# Fitting a minibinder to an SprT-like domain

How can a small protein grip a surface that mixes exposed backbone, greasy rings and scattered charges? The backbone needs hydrogen-bond partners and the rings need cover, while charged groups give up water only at a cost. This is the problem posed by an SprT-like domain-containing protein from a Candidatus Moranbacteria bacterium, whose sequence here may represent a single domain.

Target sequence: MKVHIIYDRKRIAKELLFIQKHVNHFTQNDMFFYFPFDAHSALRSDDVQHQIRLDEEKYQIKNAQKTITTAWRKKEHDVFCALQQYNARHKTLTLHNRYDCFLTFYGCYGYYNAPHELFINIDAPIEDMLMTIAHELLHLCIYAKTAQMSYQETEQAVDDLFFKANLHKIFPHYTAQKIKS

The starting minibinder, 63 residues long: MKITIEFRVGSSEYKIEIIRDENGRTYARLYRRVGPDEWELIAAYRRLSPRTLIEILEFLARR

Predicted structure:
Amino acid sequence: MKVHIIYDRKRIAKELLFIQKHVNHFTQNDMFFYFPFDAHSALRSDDVQHQIRLDEEKYQIKNAQKTITTAWRKKEHDVFCALQQYNARHKTLTLHNRYDCFLTFYGCYGYYNAPHELFINIDAPIEDMLMTIAHELLHLCIYAKTAQMSYQETEQAVDDLFFKANLHKIFPHYTAQKIKS
Amino acid sequence: MKITIEFRVGSSEYKIEIIRDENGRTYARLYRRVGPDEWELIAAYRRLSPRTLIEILEFLARR
């Protein structure tokens, strides 16, 4: 099982429509997000391409892709071993042989598209990016059970799984999302 | 912590909210006024820097 770290300019441009549709969600939940386009106007191709070129240069995207790929590979075996061990006992996870992790500049820190796709914002410390990859991977692993749940219930289920599968031993700085009583 | 900068460009009023979360990360949101106590989010940015401010001003000039 493997997560492929991908930079695809065309996919980043396509995902801007998804991010635009969710700006109210990000705002209402006090989430970080980056969207330097008019939230209420059609995205113009020349503006999008210009901004992508600026961000590619700013973040040195080719070097960033190499760095995050190397760092993820150091933890990947342990992550999938932990998930396979959990699934052997509980049989509640859907595990695939391949996941695609698209690096992006835009949107929140991370999100997913079932069944096999993750999206990670590169504007974060590398350890936070790795923890976000693991977090979004867990969303995909339990998507069949959480698809009808609320946002809060889904995030709680992912955090519970993170600790129950012992991923916190791989990512010791991982913190559960704060749940208001 | 939240810092707000309100300003006018032409006939439109805007504000930039600079937000520092509990992890010490900062980011900025750009709003346009649409009523006396109503603001509409129009874009979201990373931490406010001189370069980010120039990006925001250029964005508003294109509208």

All structures here are predicted, and each binding outcome is computed from the modelled interface rather than measured.

The site centres on a target loop running from D30 to H40. The binder's fourth strand lies along it, pairing I42 and A44 with the backbone of target A39 and F35. Each mutant is made from the current lead, initially the starting design, and compared with it.

## A44M

Q: Binder A44, on the fourth strand, rests against target F33 and pairs with the backbone of F35. What happens with methionine here?

A: Computed binding goes down, and the swap is dropped. The mutant has no reliable modelled pose, so its contacts cannot be read. A long side chain may not fit where the backbones run so close.

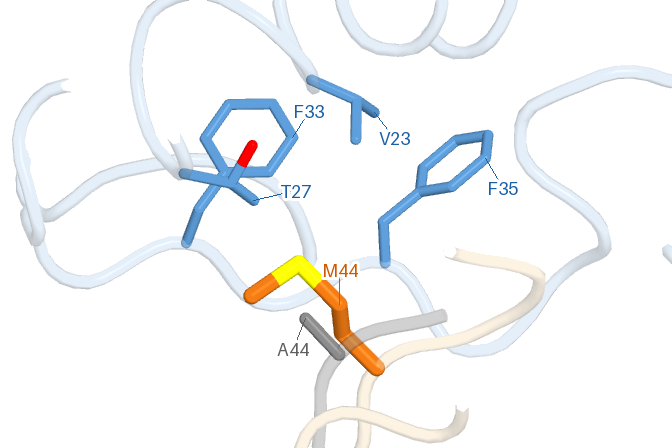
Binder A44M near target V23, T27, F33 and F35, with the old side chain gray, the new one orange and target residues blue. In every panel, a dashed line is a polar contact in that particular model; a bond that most other predictions lack is treated as absent in the text.

## K2R/F59L

Q: Binder K2, on the first strand, has no lasting target contact, while F59, in the helix, lies against target F37 and D38. How do arginine and leucine compare?

A: The pair is predicted to be advantageous and becomes the current lead. R2 forms a salt bridge with target D30, and L59 keeps the contact with F37, although binder E22 loses its bridge to target K178. Either the new charge pair or the smaller hydrophobe could be responsible.

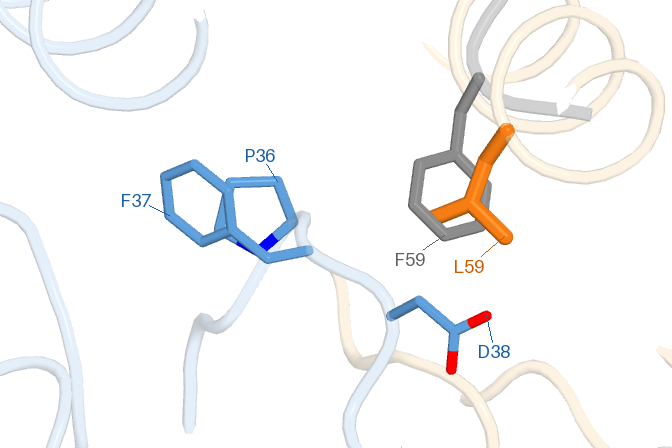
Binder F59L beside target P36, F37 and D38.

## L41I

Q: Binder L41, on the fourth strand, touches target V23 and F33, and its backbone hydrogen-bonds to H40. Does its isomer behave differently?

A: The mutant is a better predicted binder, and I41 is carried forward. It has the same partners as leucine. Elsewhere, binder L59 reaches target D38, while binder R25 and R47 lose salt bridges to target D128 and D123. These contacts do not explain the gain, though isoleucine's branching generally suits a strand.

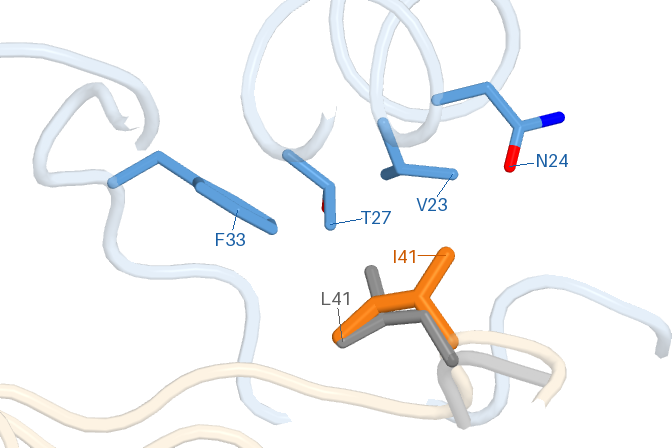
Binder L41I among target V23, N24, T27 and F33.

## R2Y

Q: Binder R2 pairs with the charge of target D30. What follows if it becomes tyrosine?

A: The swap is predicted to be tolerated, with little change, and the current lead keeps R2. Y2 finds no stable partner, which suggests that the D30 salt bridge contributes little.

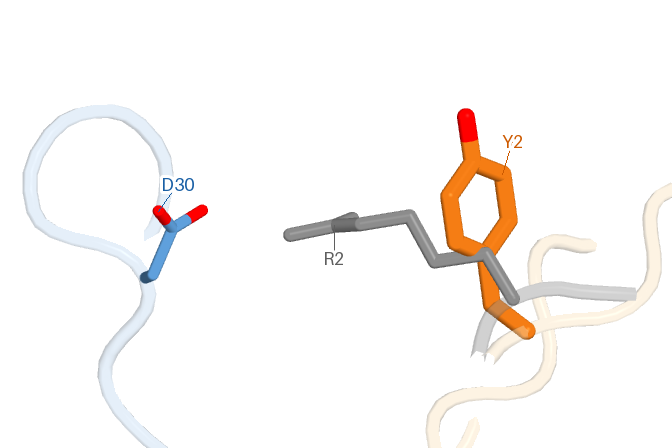
Binder R2Y and target D30.

## Y27W/R29Y

Q: On the binder's third strand, Y27 touches target F32. R29 touches target T27, bridges to D30 and hydrogen-bonds to the M31 backbone. What do tryptophan and tyrosine do here?

A: The mutant scores above the current lead and replaces it. W27 covers target M31 as well as F32. Y29 lies against target T27 and F33 and hydrogen-bonds to the backbone of F26 and M31. Binder I41 also reaches target T27, as binder Y31 leaves it. Broader aromatic cover probably suits this greasy stretch, but this mutant cannot divide the credit.

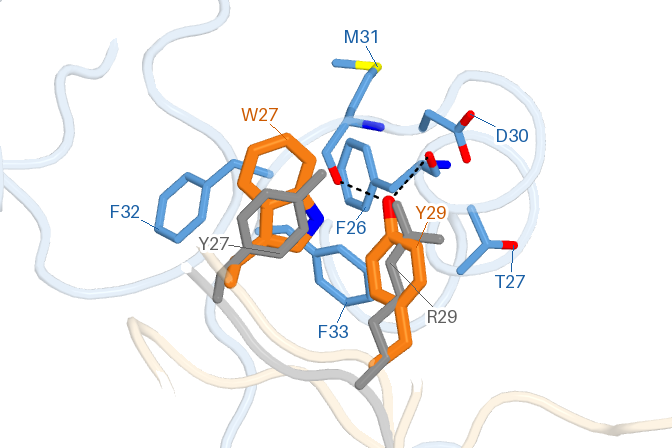
Binder Y27W and R29Y with target F26, T27, D30, M31, F32 and F33.

## E22K/R46M

Q: Two binder loop residues change. E22 bridges to target K178. R46 touches target F32, Y34, Y59 and D123, hydrogen-bonds to Y59 and the F105 backbone, and forms a salt bridge with D123. How do lysine and methionine fare?

A: Computed binding goes down sharply, and neither swap is kept. K22 has no lasting partner, while M46 settles against target F32, F33, Y34, Y109 and N121. Binder R51 also comes close to the like charge of target K58. Charge repulsion, a shifted loop or both may be at fault.

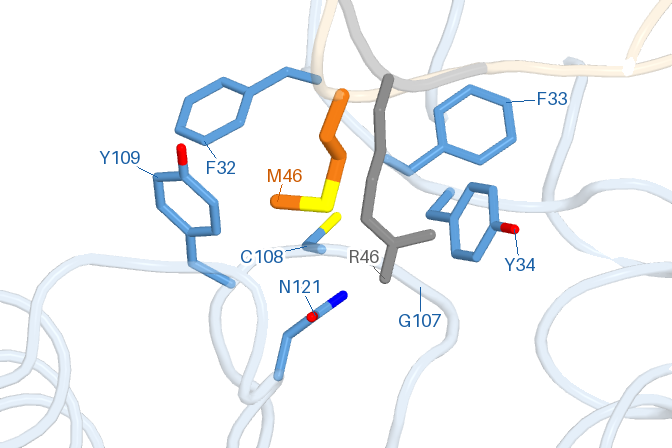
Binder R46M with target F32, F33, Y34, G107, C108, Y109 and N121.

## R46A

Q: Binder R46 still reaches target F32, Y34, Y59, F105 and D123. What if it is trimmed to alanine?

A: The swap is predicted to be advantageous and joins the current lead. A46 retains only target F32 and Y34. However, binder R47 now lies against target K58 and hydrogen-bonds to its backbone, and binder R25 settles against target D128. The shorter side chain may let these arginines seat themselves more comfortably.

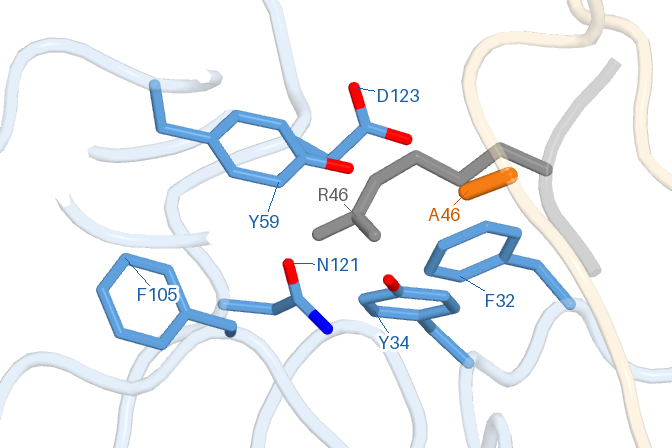
Binder R46A with target F32, Y34, Y59, F105, N121 and D123.

## R47H

Q: Binder R47, in the loop after the fourth strand, touches target K58 and Y59, hydrogen-bonds to the K58 backbone and bridges to D123. What does histidine do in its place?

A: The mutant is a poorer predicted binder, so R47 stays. H47 touches and hydrogen-bonds to target D123 but misses K58 and Y59, and binder R25 loses target D128. Shorter and mostly uncharged, histidine probably cannot span the same partners.

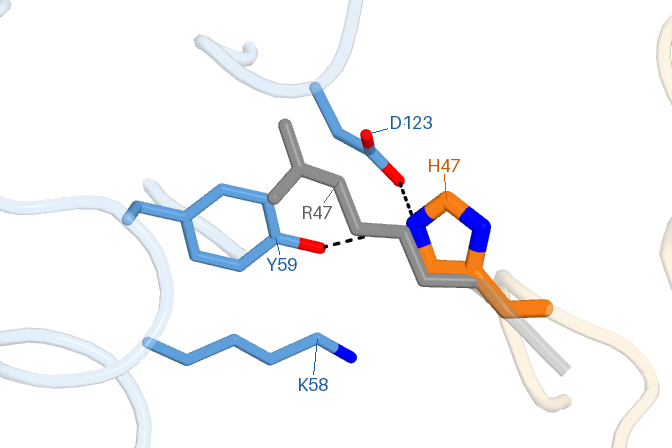
Binder R47H near target K58, Y59 and D123.

## W27Y

Q: Binder W27 covers target M31 and F32. What comes of returning to tyrosine while keeping binder Y29?

A: The mutant scores below the current lead, which keeps W27. Y27 touches both residues and adds a hydrogen bond to the target D30 backbone. Binder D21 gains a bond to target Y109, while binder R25 trades target D128 for the D123 backbone. Tryptophan's larger face seems to be worth more than the added hydrogen bonds.

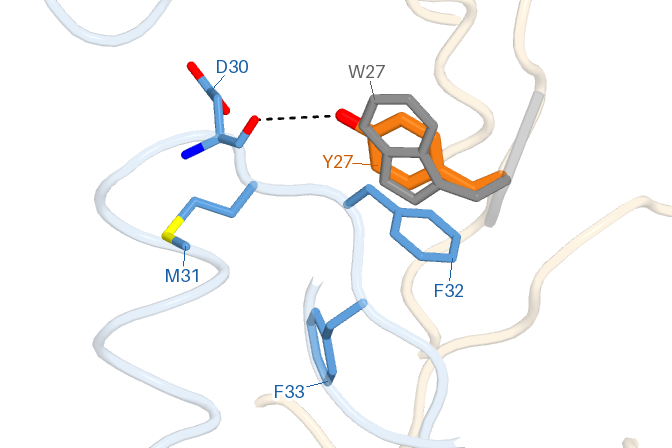
Binder W27Y with target D30, M31, F32 and F33.

## E40R/A44G

Q: On the binder's fourth strand, E40 touches target H40, and A44 touches F33 while pairing with F35. What is the effect of arginine and glycine together?

A: The combination is predicted to be damaging and is set aside. R40 still touches target H40. G44 keeps the backbone pairing but loses target F33, and binder R47 loses its bond to the target K58 backbone. Either the reversed charge or the missing methyl group could be responsible.

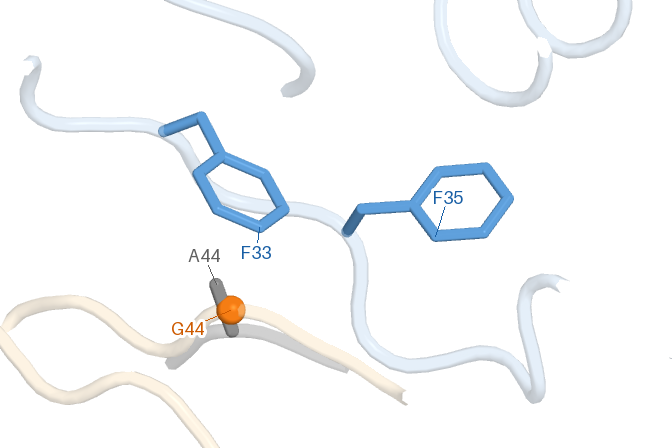
Binder A44G beside target F33 and F35.

## E40N

Q: Binder E40 rests against target H40. How does neutral asparagine compare?

A: Computed binding goes down, and E40 remains. N40 still meets target H40, while binder R25 moves from target D128 to the D123 backbone. The local contact offers no clear explanation, though an acid may suit the neighbouring histidine.

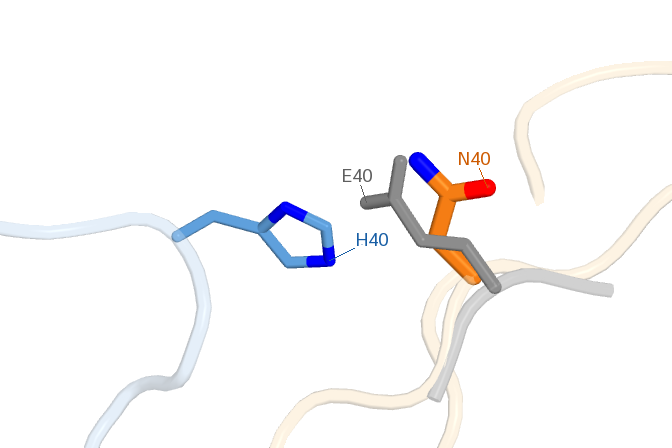
Binder E40N beside target H40.

## A44G

Q: Binder A44 sets its methyl group against target F33. What does glycine do on its own?

A: This mutant is a poorer predicted binder and is not kept. The pairing with target F35 survives, but the F33 contact goes, and binder R47 comes away from target K58. Glycine probably leaves a gap and loosens the strand. Since methionine also lowers computed binding, the space seems sized for alanine.

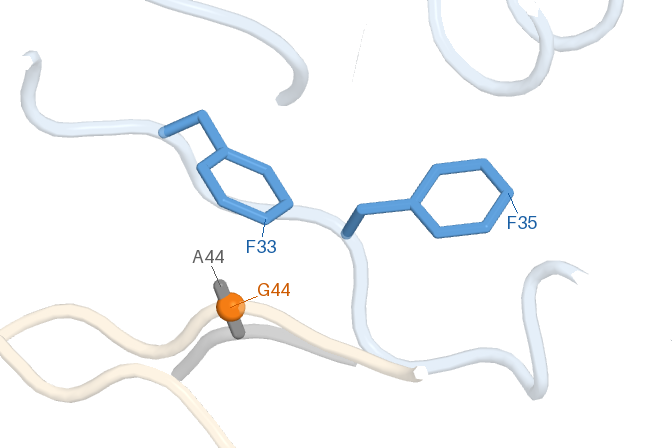
Binder A44G with target F33 and F35.

## A44G/A46R

Q: Binder A44 touches target F33, and A46 touches F32 and Y34. What happens with glycine at 44 and arginine back at 46?

A: The pair is predicted to be tolerated, scoring about level, and the current lead is unchanged. G44 loses target F33, while R46 recovers Y59, F105 and D123 but sits near the like charge of K58. Binder R47 loses target K58, Y45 gains backbone pairing with target F33, and R32 bridges to target D38. These gains may offset the glycine, so the preference at 46 seems to depend on its neighbours.

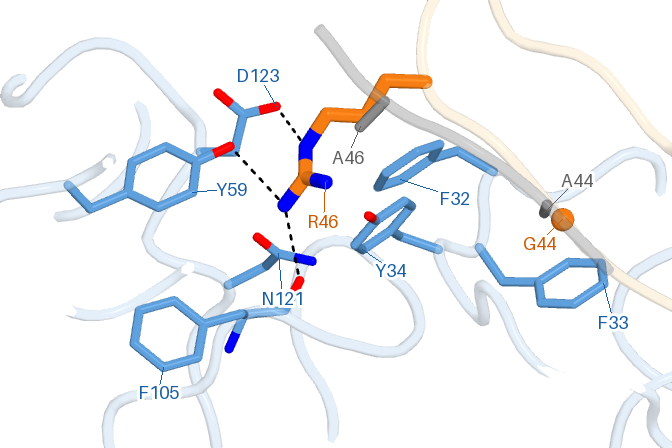
Binder A44G and A46R with target F32, F33, Y34, Y59, F105, N121 and D123.

## R47V

Q: Binder R47 spans target K58, Y59 and D123. How does valine fare there?

A: The swap is predicted to be severely damaging, and R47 is retained. No dependable pose emerges, so new contacts are unknown. Valine has neither arginine's reach nor its charge, and together with the histidine result this suggests that those properties matter.

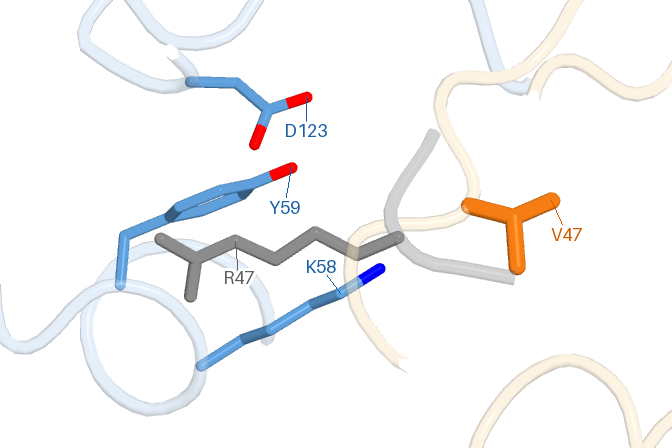
Binder R47V, laid onto the earlier design's pose, near target K58, Y59 and D123.

## A44G/L48F

Q: Binder A44 touches target F33, whereas L48, in the following loop, has no regular target partner. What do glycine and phenylalanine do together?

A: Computed binding hardly moves, and neither swap is adopted. G44 loses target F33, and F48 makes no lasting target contact. Binder R47 leaves target K58, but Y45 pairs with the target F33 backbone and R32 bridges to target D38. Because A44G alone scores below the current lead, F48 may compensate indirectly, perhaps by reshaping the loop.

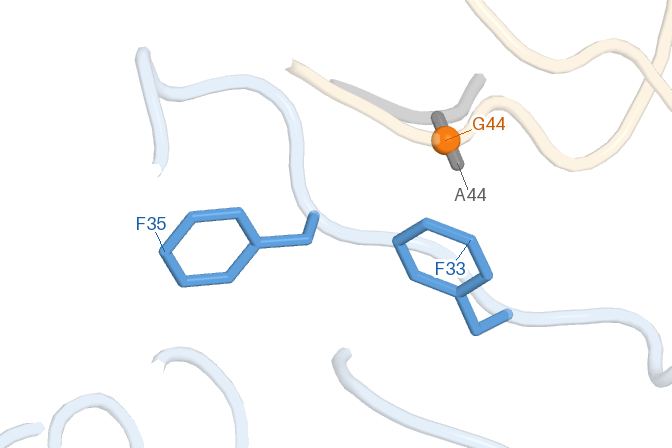
Binder A44G next to target F33 and F35.

## A44G/Y45M

Q: Binder A44 touches target F33, and its strand neighbour Y45 lies against target P36. What follows from glycine and methionine?

A: The mutant scores far below the current lead and is discarded. G44 keeps only its backbone pairing, and M45 merely grazes target F33, Y34 and P36. The drop exceeds that for A44G alone, suggesting that tyrosine's flat ring against proline matters, at least when glycine is next door.

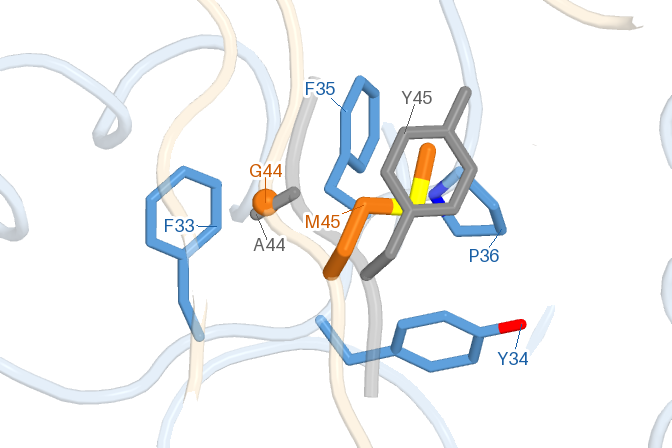
Binder A44G and Y45M with target F33, Y34, F35 and P36.

## E22Q/W27F

Q: Binder E22 bridges to target K178, and W27 covers target M31 and F32. How do glutamine and phenylalanine compare?

A: The mutant is a poorer predicted binder, so E22 and W27 stay. Q22 only brushes target K178, while F27 keeps both partners with a smaller ring. Binder R47 also loses its bond to the target K58 backbone. The lost charge and the reduced cover are both plausible causes.

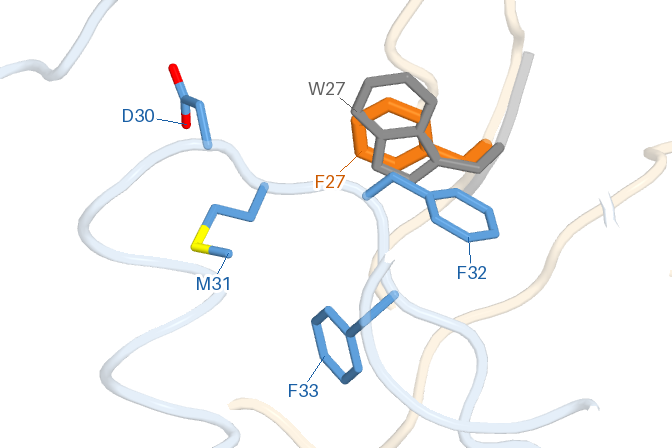
Binder W27F with target D30, M31, F32 and F33.

## What this target wants from a binder

The best design carries K2R/Y27W/R29Y/L41I/R46A/F59L. It is a far better predicted binder than the starting design, and its interface is modelled with confidence.

Final sequence: MRITIEFRVGSSEYKIEIIRDENGRTWAYLYRRVGPDEWEIIAAYARLSPRTLIEILELLARR

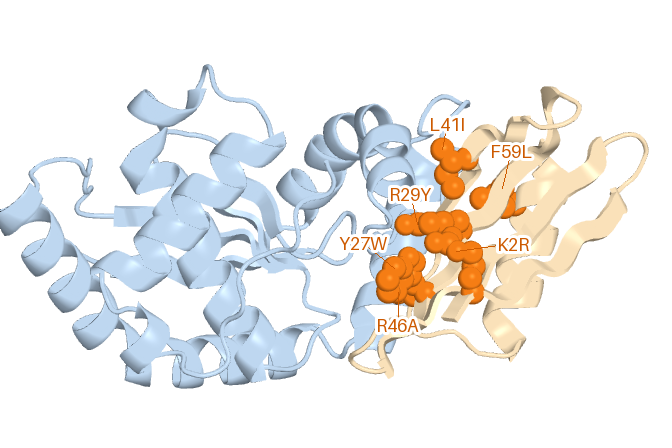
The final complex, with the target pale blue, the binder pale orange and side chains that differ from the start shown as orange spheres.

The predictions favor a strand paired with the target loop through binder positions 42 and 44, surrounded by well-fitted hydrophobic groups. These are isoleucine at 41 against target V23, T27 and F33, alanine at 44 against F33, and tyrosine at 45 against P36. On the adjacent strand, they favor tryptophan at 27 over target M31 and F32. Binder Y29 and L59 extend the cover, though neither is tested alone.

Around this core, the predictions favor arginine at 47 reaching target K58, Y59 and D123, alanine beside it at 46, and glutamate at 40 by target H40. Binder R25, E22 and R63 pair with target D128, K178 and D38, but their individual worth is unresolved. The salt bridge from binder position 2 appears dispensable.

The swaps to avoid, by these predictions, are those that shorten and neutralize binder R47, shrink the ring at 27, or put a long side chain at 44. Glycine at 44 is also disfavored unless another swap offsets it, and extra contacts alone are no guarantee of better computed binding.